A glutamate on one of the target's helices sat at the center of this site, with a strand on one side of it and two nanobody loops, CDR2 and CDR3, meeting over it. The target was a bacterial response regulatory domain-containing protein, possibly just one domain of it. All structures and binding outcomes here were computer predictions, with nothing measured at the bench.

Target: MSKIYTVLLVDDDPDYLFHVAFYLRKAGFEVIAVESQAEAEQVIAKMKPDIAIFDLMMESDDSGFILCYKLKRKYPEVPVILATAVSRETGITFGLSGGQDRDWIRADLYLEKGVRPEQMELEIRKLLKI

Starting nanobody: QVQLVESGGGSVQAGGSLRLSCAASGNTSSLKKMGWFRQGPGKEREGVASILLKIGVTYYTDSVKGRFTISQDNAKNTIYLQMNSLKPEDTAMYFCAGGDELIGGFLRPERYDYWGRGTQVTVSS

The two are predicted to dock like this:
């Protein structure tokens, strides 16, 4: 039997969450789609996803960075995509505030939330090397 | 379709314990999550505890944390709610629910597709 990869998808926008989860499931992934930082933390505590996609700004402006930090601390090898409504460069600047960002573990990819699900799938496959 | 049957409800004095069971039957292979909800007199149905069947992740509403424990058996067709240190405000009709999609909002009733008829829990002082 071929391996089924598990995606942890975190976003408080229900339309985005349902749409992306639906597409990725049709593409053959198992998707754990959660709507908050709190829901995501419980998943991270219990199991290791193959890849994670975190909305950058949810309940707080840095929820995506906090989740990336927590996941990478527990599972350093798991790739993380930060999805943002702002530009990639703006997201990098926010995560590197003050130029002294050694305490933050960087995501593997920053994507705009407006990208098509097909592009999201391609980036997932690239990070998973499949 | 999936059918859900609750059991284990009853009357107990404050501080007591009860254990609820919910057996799922029918096309259960589609179930991704199950949970317990409750509805008190004049109140809206609220989430109590839920479990993601494949990975065993659990969620609890704040008022029951530390007192209630949701669990599943190895067959993954039955869940339980162990209710300890019961309080009069826990009095409600308790419903079992099941869902086909693993989508967040695990304590929200509108995220669930199948519902049992409920079992009454009454806690007296």
């Amino acid at each position: 039997m071929s391996k089924i990869y598990t995606v942890l998808l975190v976003d408080d926008d229900p339309d985005y969450l349902f749409h992306v989860a639906f597409y990725l499931r049709k593409a053959g992934f198992e998707v754990i789609a959660v709507e908050s930082q709190a829901e995501a933390e419980q998943v991270i505590a219990k199991m290791k996803p193959d890849i994670a996609i975190f909305d950058l700004m949810m309940e707080s402006d840095d929820s995506g960075f906090i989740l990336c930090y927590k996941l990478k601390r527990k599972y350093p090898e798991v790739p993380v995509i930060l999805a943002t409504a702002v530009s990639r460069e703006t997201g990098i600047t926010f995560g590197l505030s003050g130029g002294q960002d050694r305490d933050w573990i960087r995501a593997d990819l920053y994507l705009e939330k407006g990208v098509r699900p097909e592009q999201m799938e391609l980036e997932i496959r690239k990070l998973l090397k499949i | 379709q999936v059918q859900l049957v609750e059991s284990g409800g009853g009357s107990v004095q404050a501080g007591g314990s009860l254990r609820l069971s919910c057996a799922a039957s029918g096309n259960t292979s589609s179930l991704k999550k199950m949970g317990w909800f409750r509805q008190g007199p004049g109140k809206e149905r609220e989430g109590v505890a839920s479990i993601l069947l494949k990975i065993g992740v659990t969620y609890y509403t704040d008022s029951v944390k530390g007192r209630f424990t949701i669990s599943q058996d190895n067959a993954k067709n039955t869940i339980y709610l162990q209710m300890n240190s019961l309080k009069p405000e826990d009095t409600a009709m308790y419903f079992c629910a099941g869902g086909d999609e693993l989508i967040g909002g695990f304590l929200r009733p509108e995220r669930y597709d199948y519902w049992g008829r409920g079992t009454q829990v009454t806690v007296s002082s």

Residues are numbered straight along each chain, without an antibody numbering scheme. That glutamate was the target's E39. At the start, the binder's CDR3 lay along target residues I32 to V34 and reached R25, E35 and E39, while CDR2 touched E30 and the stretch from E39 to M47. Every change was made to the binder, and each mutant was compared with the working design, the best one up to that point.

G104->T, in CDR3, was predicted to be strongly deleterious. The glycine had made a backbone hydrogen bond with the target's A33. Threonine kept it, nestled against target L17, V34 and E35, and bonded to E39. But the binder's Y59 lost hold of E39, and its G105 let go of E35. The added side chain may have crowded a spot where the backbone needed to lie close.

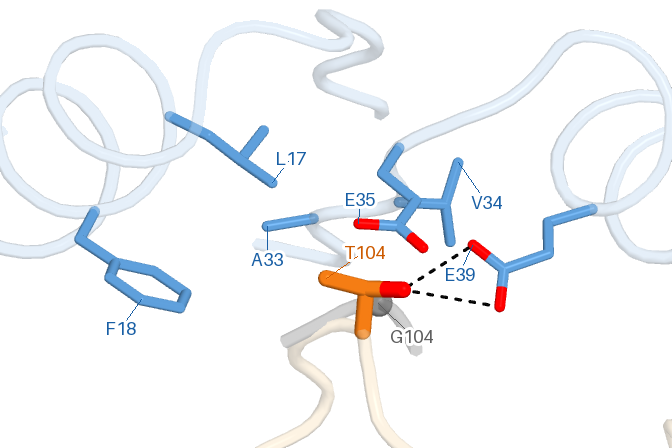
G104->T near target L17, A33, V34, E35 and E39, with the old residue in gray, the new one in orange and the target's residues in blue. Each close-up shows one of several predicted models, with close polar atoms joined by dashes; only those that persist from model to model count as bonds in the text.

K54->N and I55->Y in CDR2, together with D100->L in CDR3, were expected to enhance affinity. Position 54 gave up a salt bridge to target E30, while position 100 had no lasting contact before or after. Isoleucine 55 had touched only target M47, but tyrosine covered I32 too, plausibly a better fit for those two greasy side chains. The binder's V57 also reached V43, and the T58 backbone bonded to Q42. No single change could take the credit, and all three entered the working design.

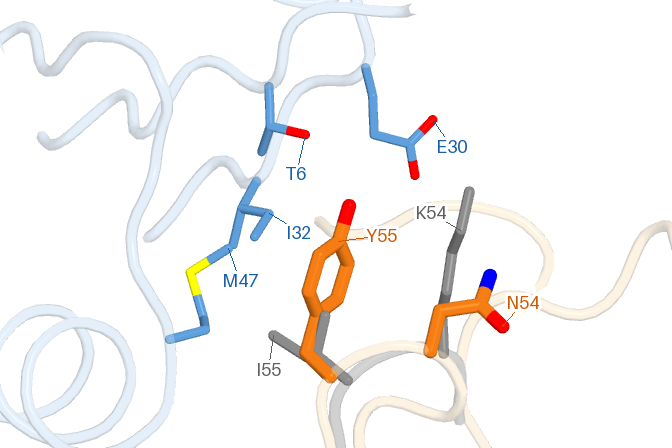
I55->Y and K54->N beside target T6, E30, I32 and M47.

With G56->F in CDR2 and F106->M in CDR3, predicted binding was much weaker. Position 56 only grazed target K46 either way. The ring of F106 had rested on target V34 and E39, whereas methionine made just a backbone bond to E39, and the link from binder T58 to Q42 disappeared. Losing the ring or the flexible glycine could explain the drop.

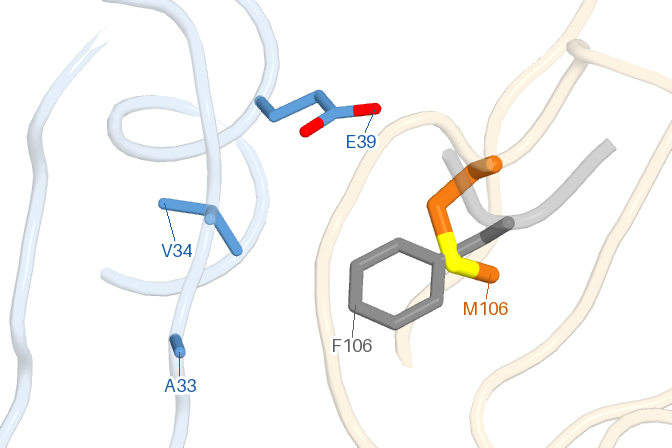
F106->M with target A33, V34 and E39.

A mutant combining Y55->I, I103->S and R111->K was predicted to be very harmful. The model could not place it reliably. In the working design, Y55 had covered target I32 and M47, I103 had leaned on F18, and R111 had paired with E35. The first two changes shrank hydrophobic side chains, a possible cause.

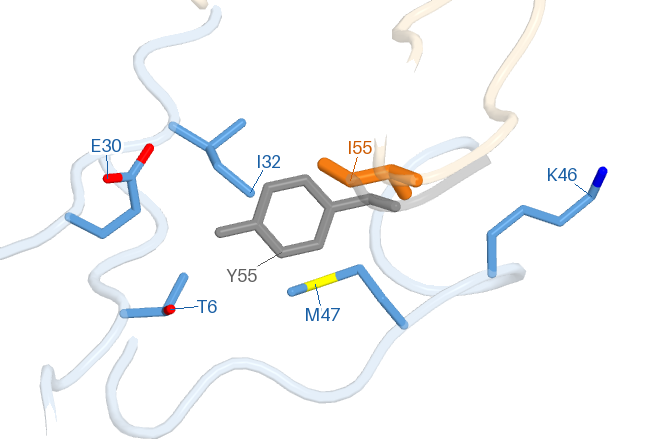
Y55->I near target T6, E30, I32, K46 and M47.

Y55->F, V57->G and G104->I were expected to reduce affinity sharply, and no dependable binding mode emerged. Phenylalanine preserved the ring at 55, but glycine removed a valine that had fitted among target Q42, V43 and K46. Isoleucine also put a branched side chain at 104, as threonine had done.

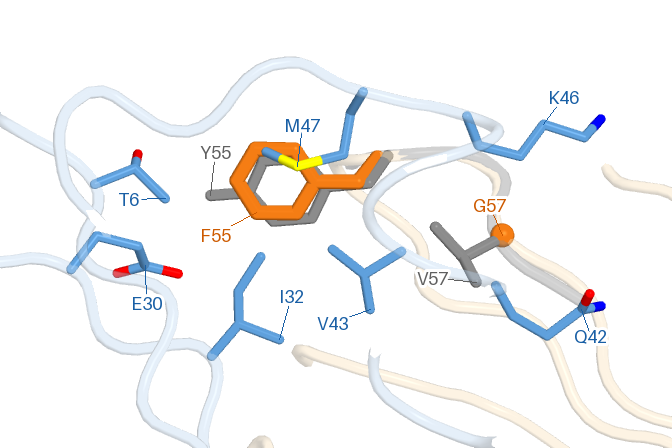
Y55->F and V57->G, overlaid on the earlier design's pose, with target I32, Q42, V43, K46 and M47.

On its own, G104->H was predicted to be deleterious. Histidine retained the backbone bond to target A33, touched L17, F18, V34 and E35, and hydrogen-bonded to E35. Meanwhile, the binder's G105 lost its bonds to E35 and E39, and T58 lost Q42. As with threonine, the new contacts apparently did not repay the disturbance to nearby backbone.

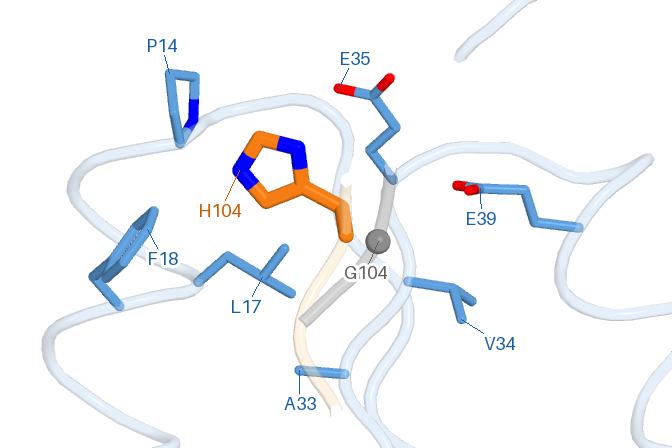
G104->H among target L17, F18, A33, V34, E35 and E39.

F106->Y made predicted binding stronger. Phenylalanine had lain against target V34 and E39. Tyrosine gave up V34 but stayed on E39, with a backbone bond to it, and added a hydrogen bond to the backbone of A33. Its hydroxyl probably satisfied a polar group on the strand that a bare ring could not. The working design now carried Y106.

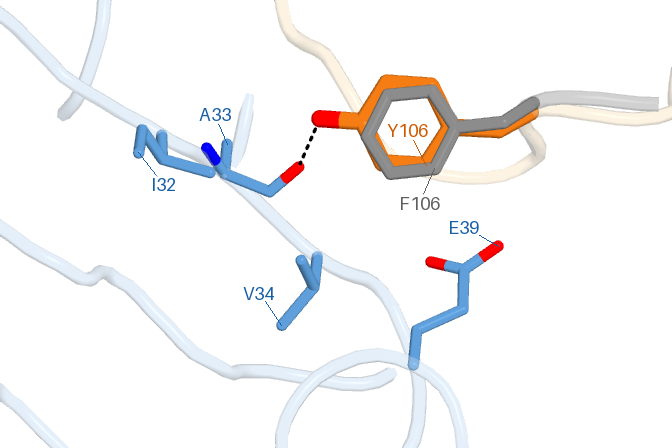
F106->Y next to target I32, A33, V34 and E39.

The pair Y59->V in CDR2 and E101->D in CDR3 was predicted to be harmful. Y59 had bonded to the backbone of target E39 and stacked against E39 and Q42, while valine, short and lacking a hydroxyl, merely brushed Q42. Position 101 hardly met the target in either form. The binder's L102 and G105 also lost their bonds to R25 and E39, respectively.

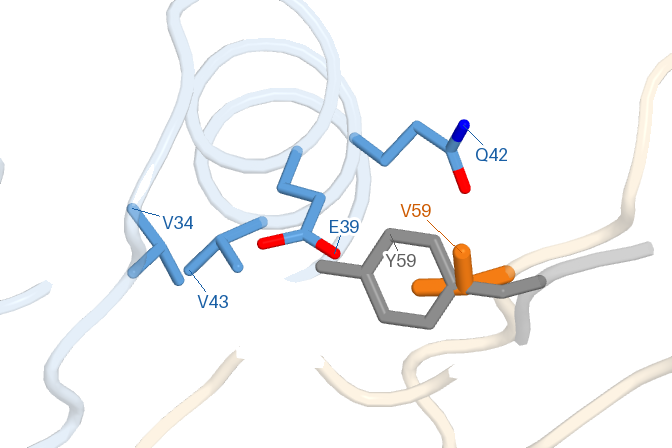
Y59->V with target V34, E39, Q42 and V43.

For Y55->I, Y106->R and R108->K, predicted binding was far weaker, and the placement was uncertain. Two well-connected tyrosines went at once: Y55, which by now also bonded to target E30, and Y106, on A33 and E39. Lysine kept the charge of R108, which had paired with target E35, so the missing rings seemed the likelier cause.

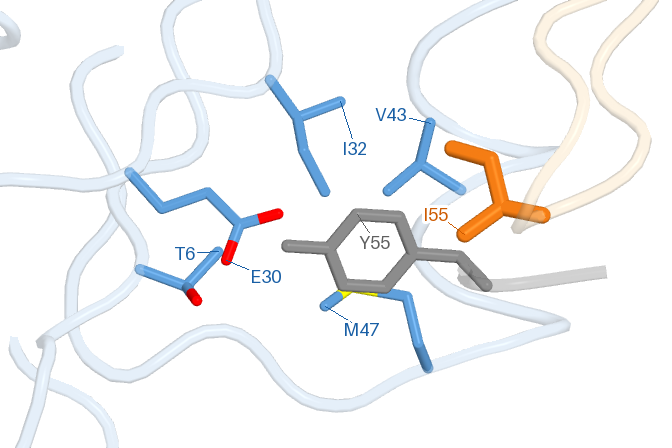
Y55->I beside target T6, E30, I32, V43 and M47.

L52->K and G56->S in CDR2, with L102->K in CDR3, were expected to cut affinity severely. No convincing complex formed in the model. L52 had skimmed target I32 and G56 had skimmed K46, while L102 had sat on I32, its backbone bonded to R25 and A33. Two lysines near a hydrophobic isoleucine may have been a poor match.

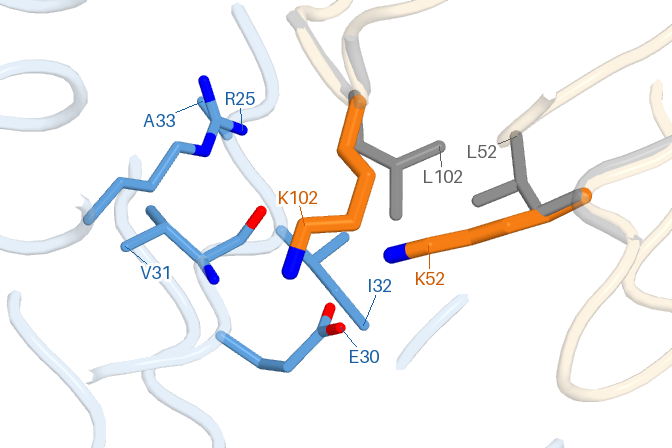
L102->K and L52->K, overlaid on the earlier design's pose, near target R25, E30, I32 and A33.

Y55->L, G56->W and G105->H were predicted to be highly deleterious, leaving no trustworthy structure to inspect. Leucine could not supply the tyrosine's bond to target E30, and two glycines became bulky rings. The G105 backbone had bonded to target E35 and E39, so room there may have been scarce.

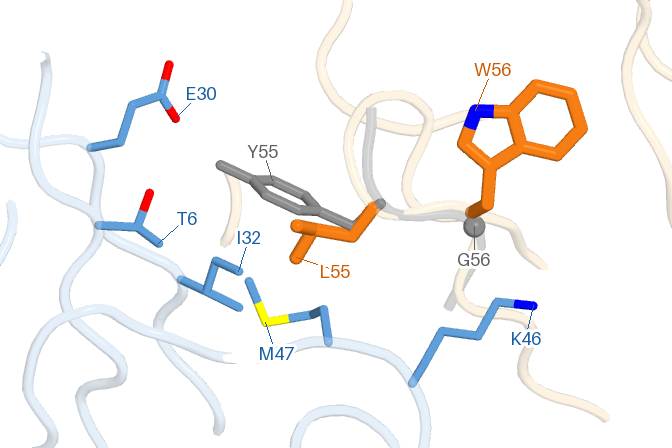
Y55->L and G56->W, overlaid on the earlier design's pose, with target E30, I32, K46 and M47.

Predicted binding fell steeply with Y55->D and R108->I, and the model found no clear docking position. Aspartate replaced the ring on target I32 and M47 with a negative charge that could repel E30. Isoleucine could not reproduce the salt bridge to target E35.

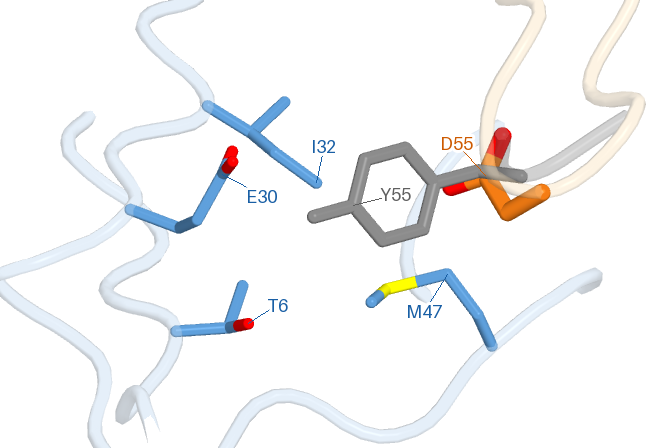
Y55->D, overlaid on the earlier design's pose, near target T6, E30, I32 and M47.

Y55->R with Y59->H was expected to reduce affinity greatly. Arginine gained a salt bridge to target E30 and a bond to T6, and still touched M47, but left I32. Histidine stayed against target E39 and Q42 without the tyrosine's bond to the E39 backbone. The binder's L102 also lost its backbone bond to A33. The new charge pair evidently did not cover these losses.

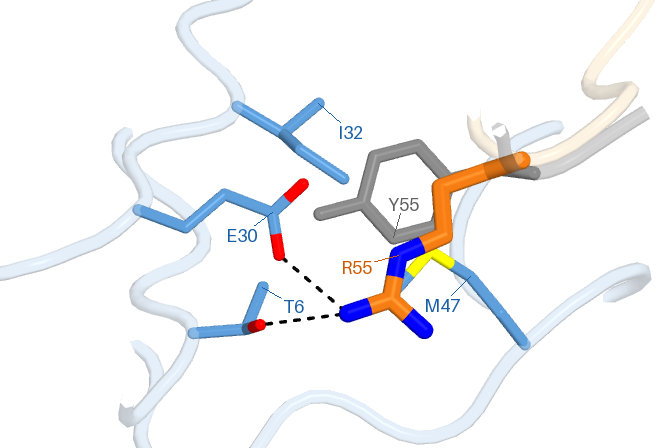
Y55->R with target T6, E30, I32 and M47.

Together, V57->K, Y59->W and G104->N were predicted to be very harmful, with no reliable arrangement of the two proteins. Lysine put a positive charge where valine had touched target K46, tryptophan lacked the hydroxyl suited to the E39 backbone, and asparagine added bulk beside A33. Any of these might have been responsible.

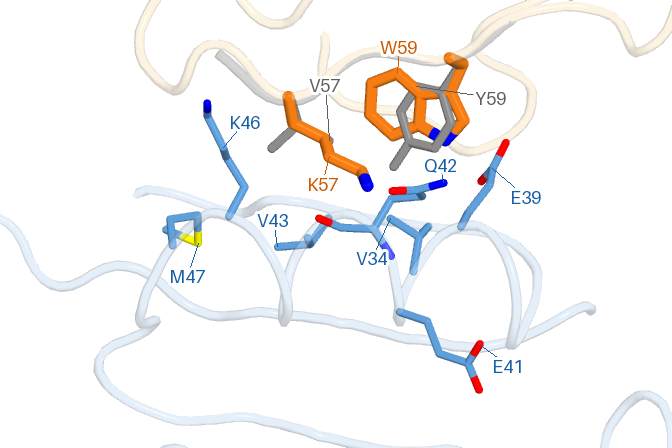
V57->K and Y59->W, overlaid on the earlier design's pose, near target E39, Q42, V43 and K46.

Y55->N plus G104->E gave much weaker predicted binding, again without a credible complex. Asparagine was probably too small to span target I32 and M47, and glutamate brought both bulk and like charge close to target E35 and E39.

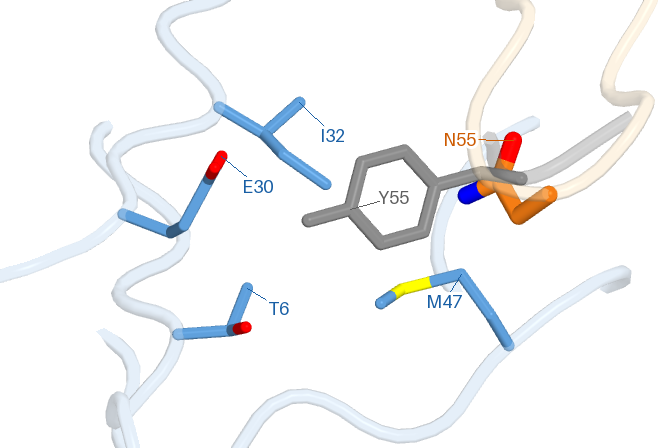
Y55->N, overlaid on the earlier design's pose, beside target T6, E30, I32 and M47.

The CDR3 changes E101->D, Y106->N and R108->F were predicted to be deleterious. Aspartate settled against target R25, which glutamate had only brushed. However, asparagine lost the tyrosine's bonds to target A33 and E39, and both salt bridges to E35, from binder R108 and R111, vanished. New contacts from binder I103 to A21 and F22 seemingly could not compensate.

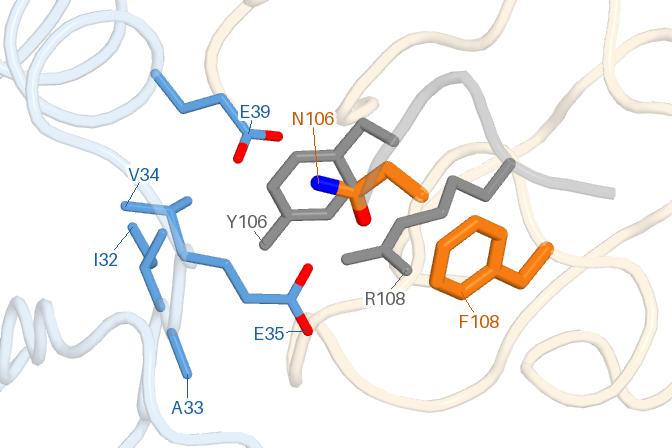
Y106->N and R108->F with target A33, V34, E35 and E39.

K33->F in the binder's CDR1 and R111->H in CDR3 were predicted to be beneficial. Position 33 made no persistent target contact in either form, and histidine traded the arginine's salt bridge to target E35 for a glancing touch. Backbone bonds from binder L102 to A33 and from G105 to E35 also went. The contacts did not explain the gain, but both changes were kept.

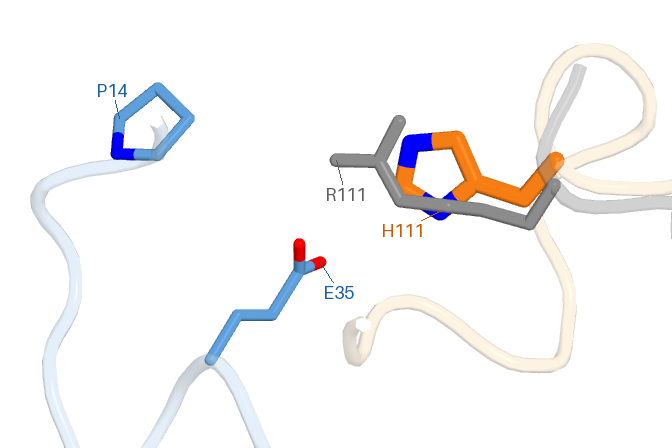
R111->H near target P14 and E35.

That mutant was the best design overall, carrying K33->F, K54->N, I55->Y, D100->L, F106->Y and R111->H. Its interface was modelled with confidence, and its predicted binding was far stronger than at the start.

Final nanobody: QVQLVESGGGSVQAGGSLRLSCAASGNTSSLKFMGWFRQGPGKEREGVASILLNYGVTYYTDSVKGRFTISQDNAKNTIYLQMNSLKPEDTAMYFCAGGLELIGGYLRPEHYDYWGRGTQVTVSS

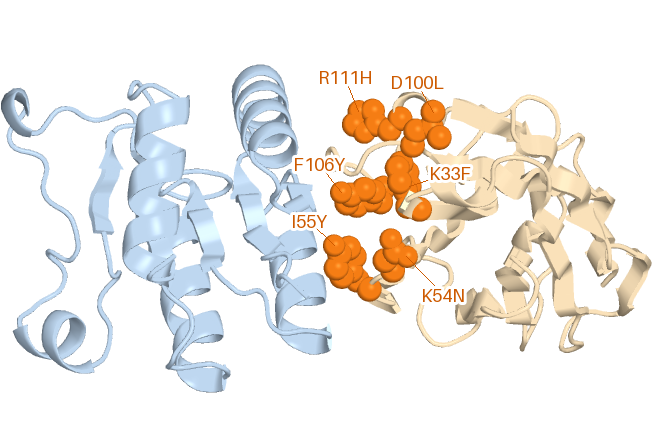
The whole final complex, with the target in pale blue, the binder in pale orange and side chains that differ from the start as orange spheres.

For this target, the predictions favored three tyrosines on the binder, each combining a ring with a hydrogen bond: Y55 at target E30, I32 and M47, Y59 at E39 and Q42, and Y106 at A33 and E39. Small hydrophobic V57 suited the helix at Q42, V43 and K46, and L102 suited I32. Glycines at 104 and 105 let the backbone reach A33 and E39, while R108 and E101 supplied opposite charges for target E35 and R25. The salt bridges from K54 and R111 appeared dispensable.

The predictions argued most directly for tyrosine over phenylalanine at 106 and against adding a side chain at 104, even one that made more contacts. They also discouraged replacing the tyrosines, filling in G56 or G105, putting charges at 57 or 102, and removing R108, although that evidence came only from mutants with several changes.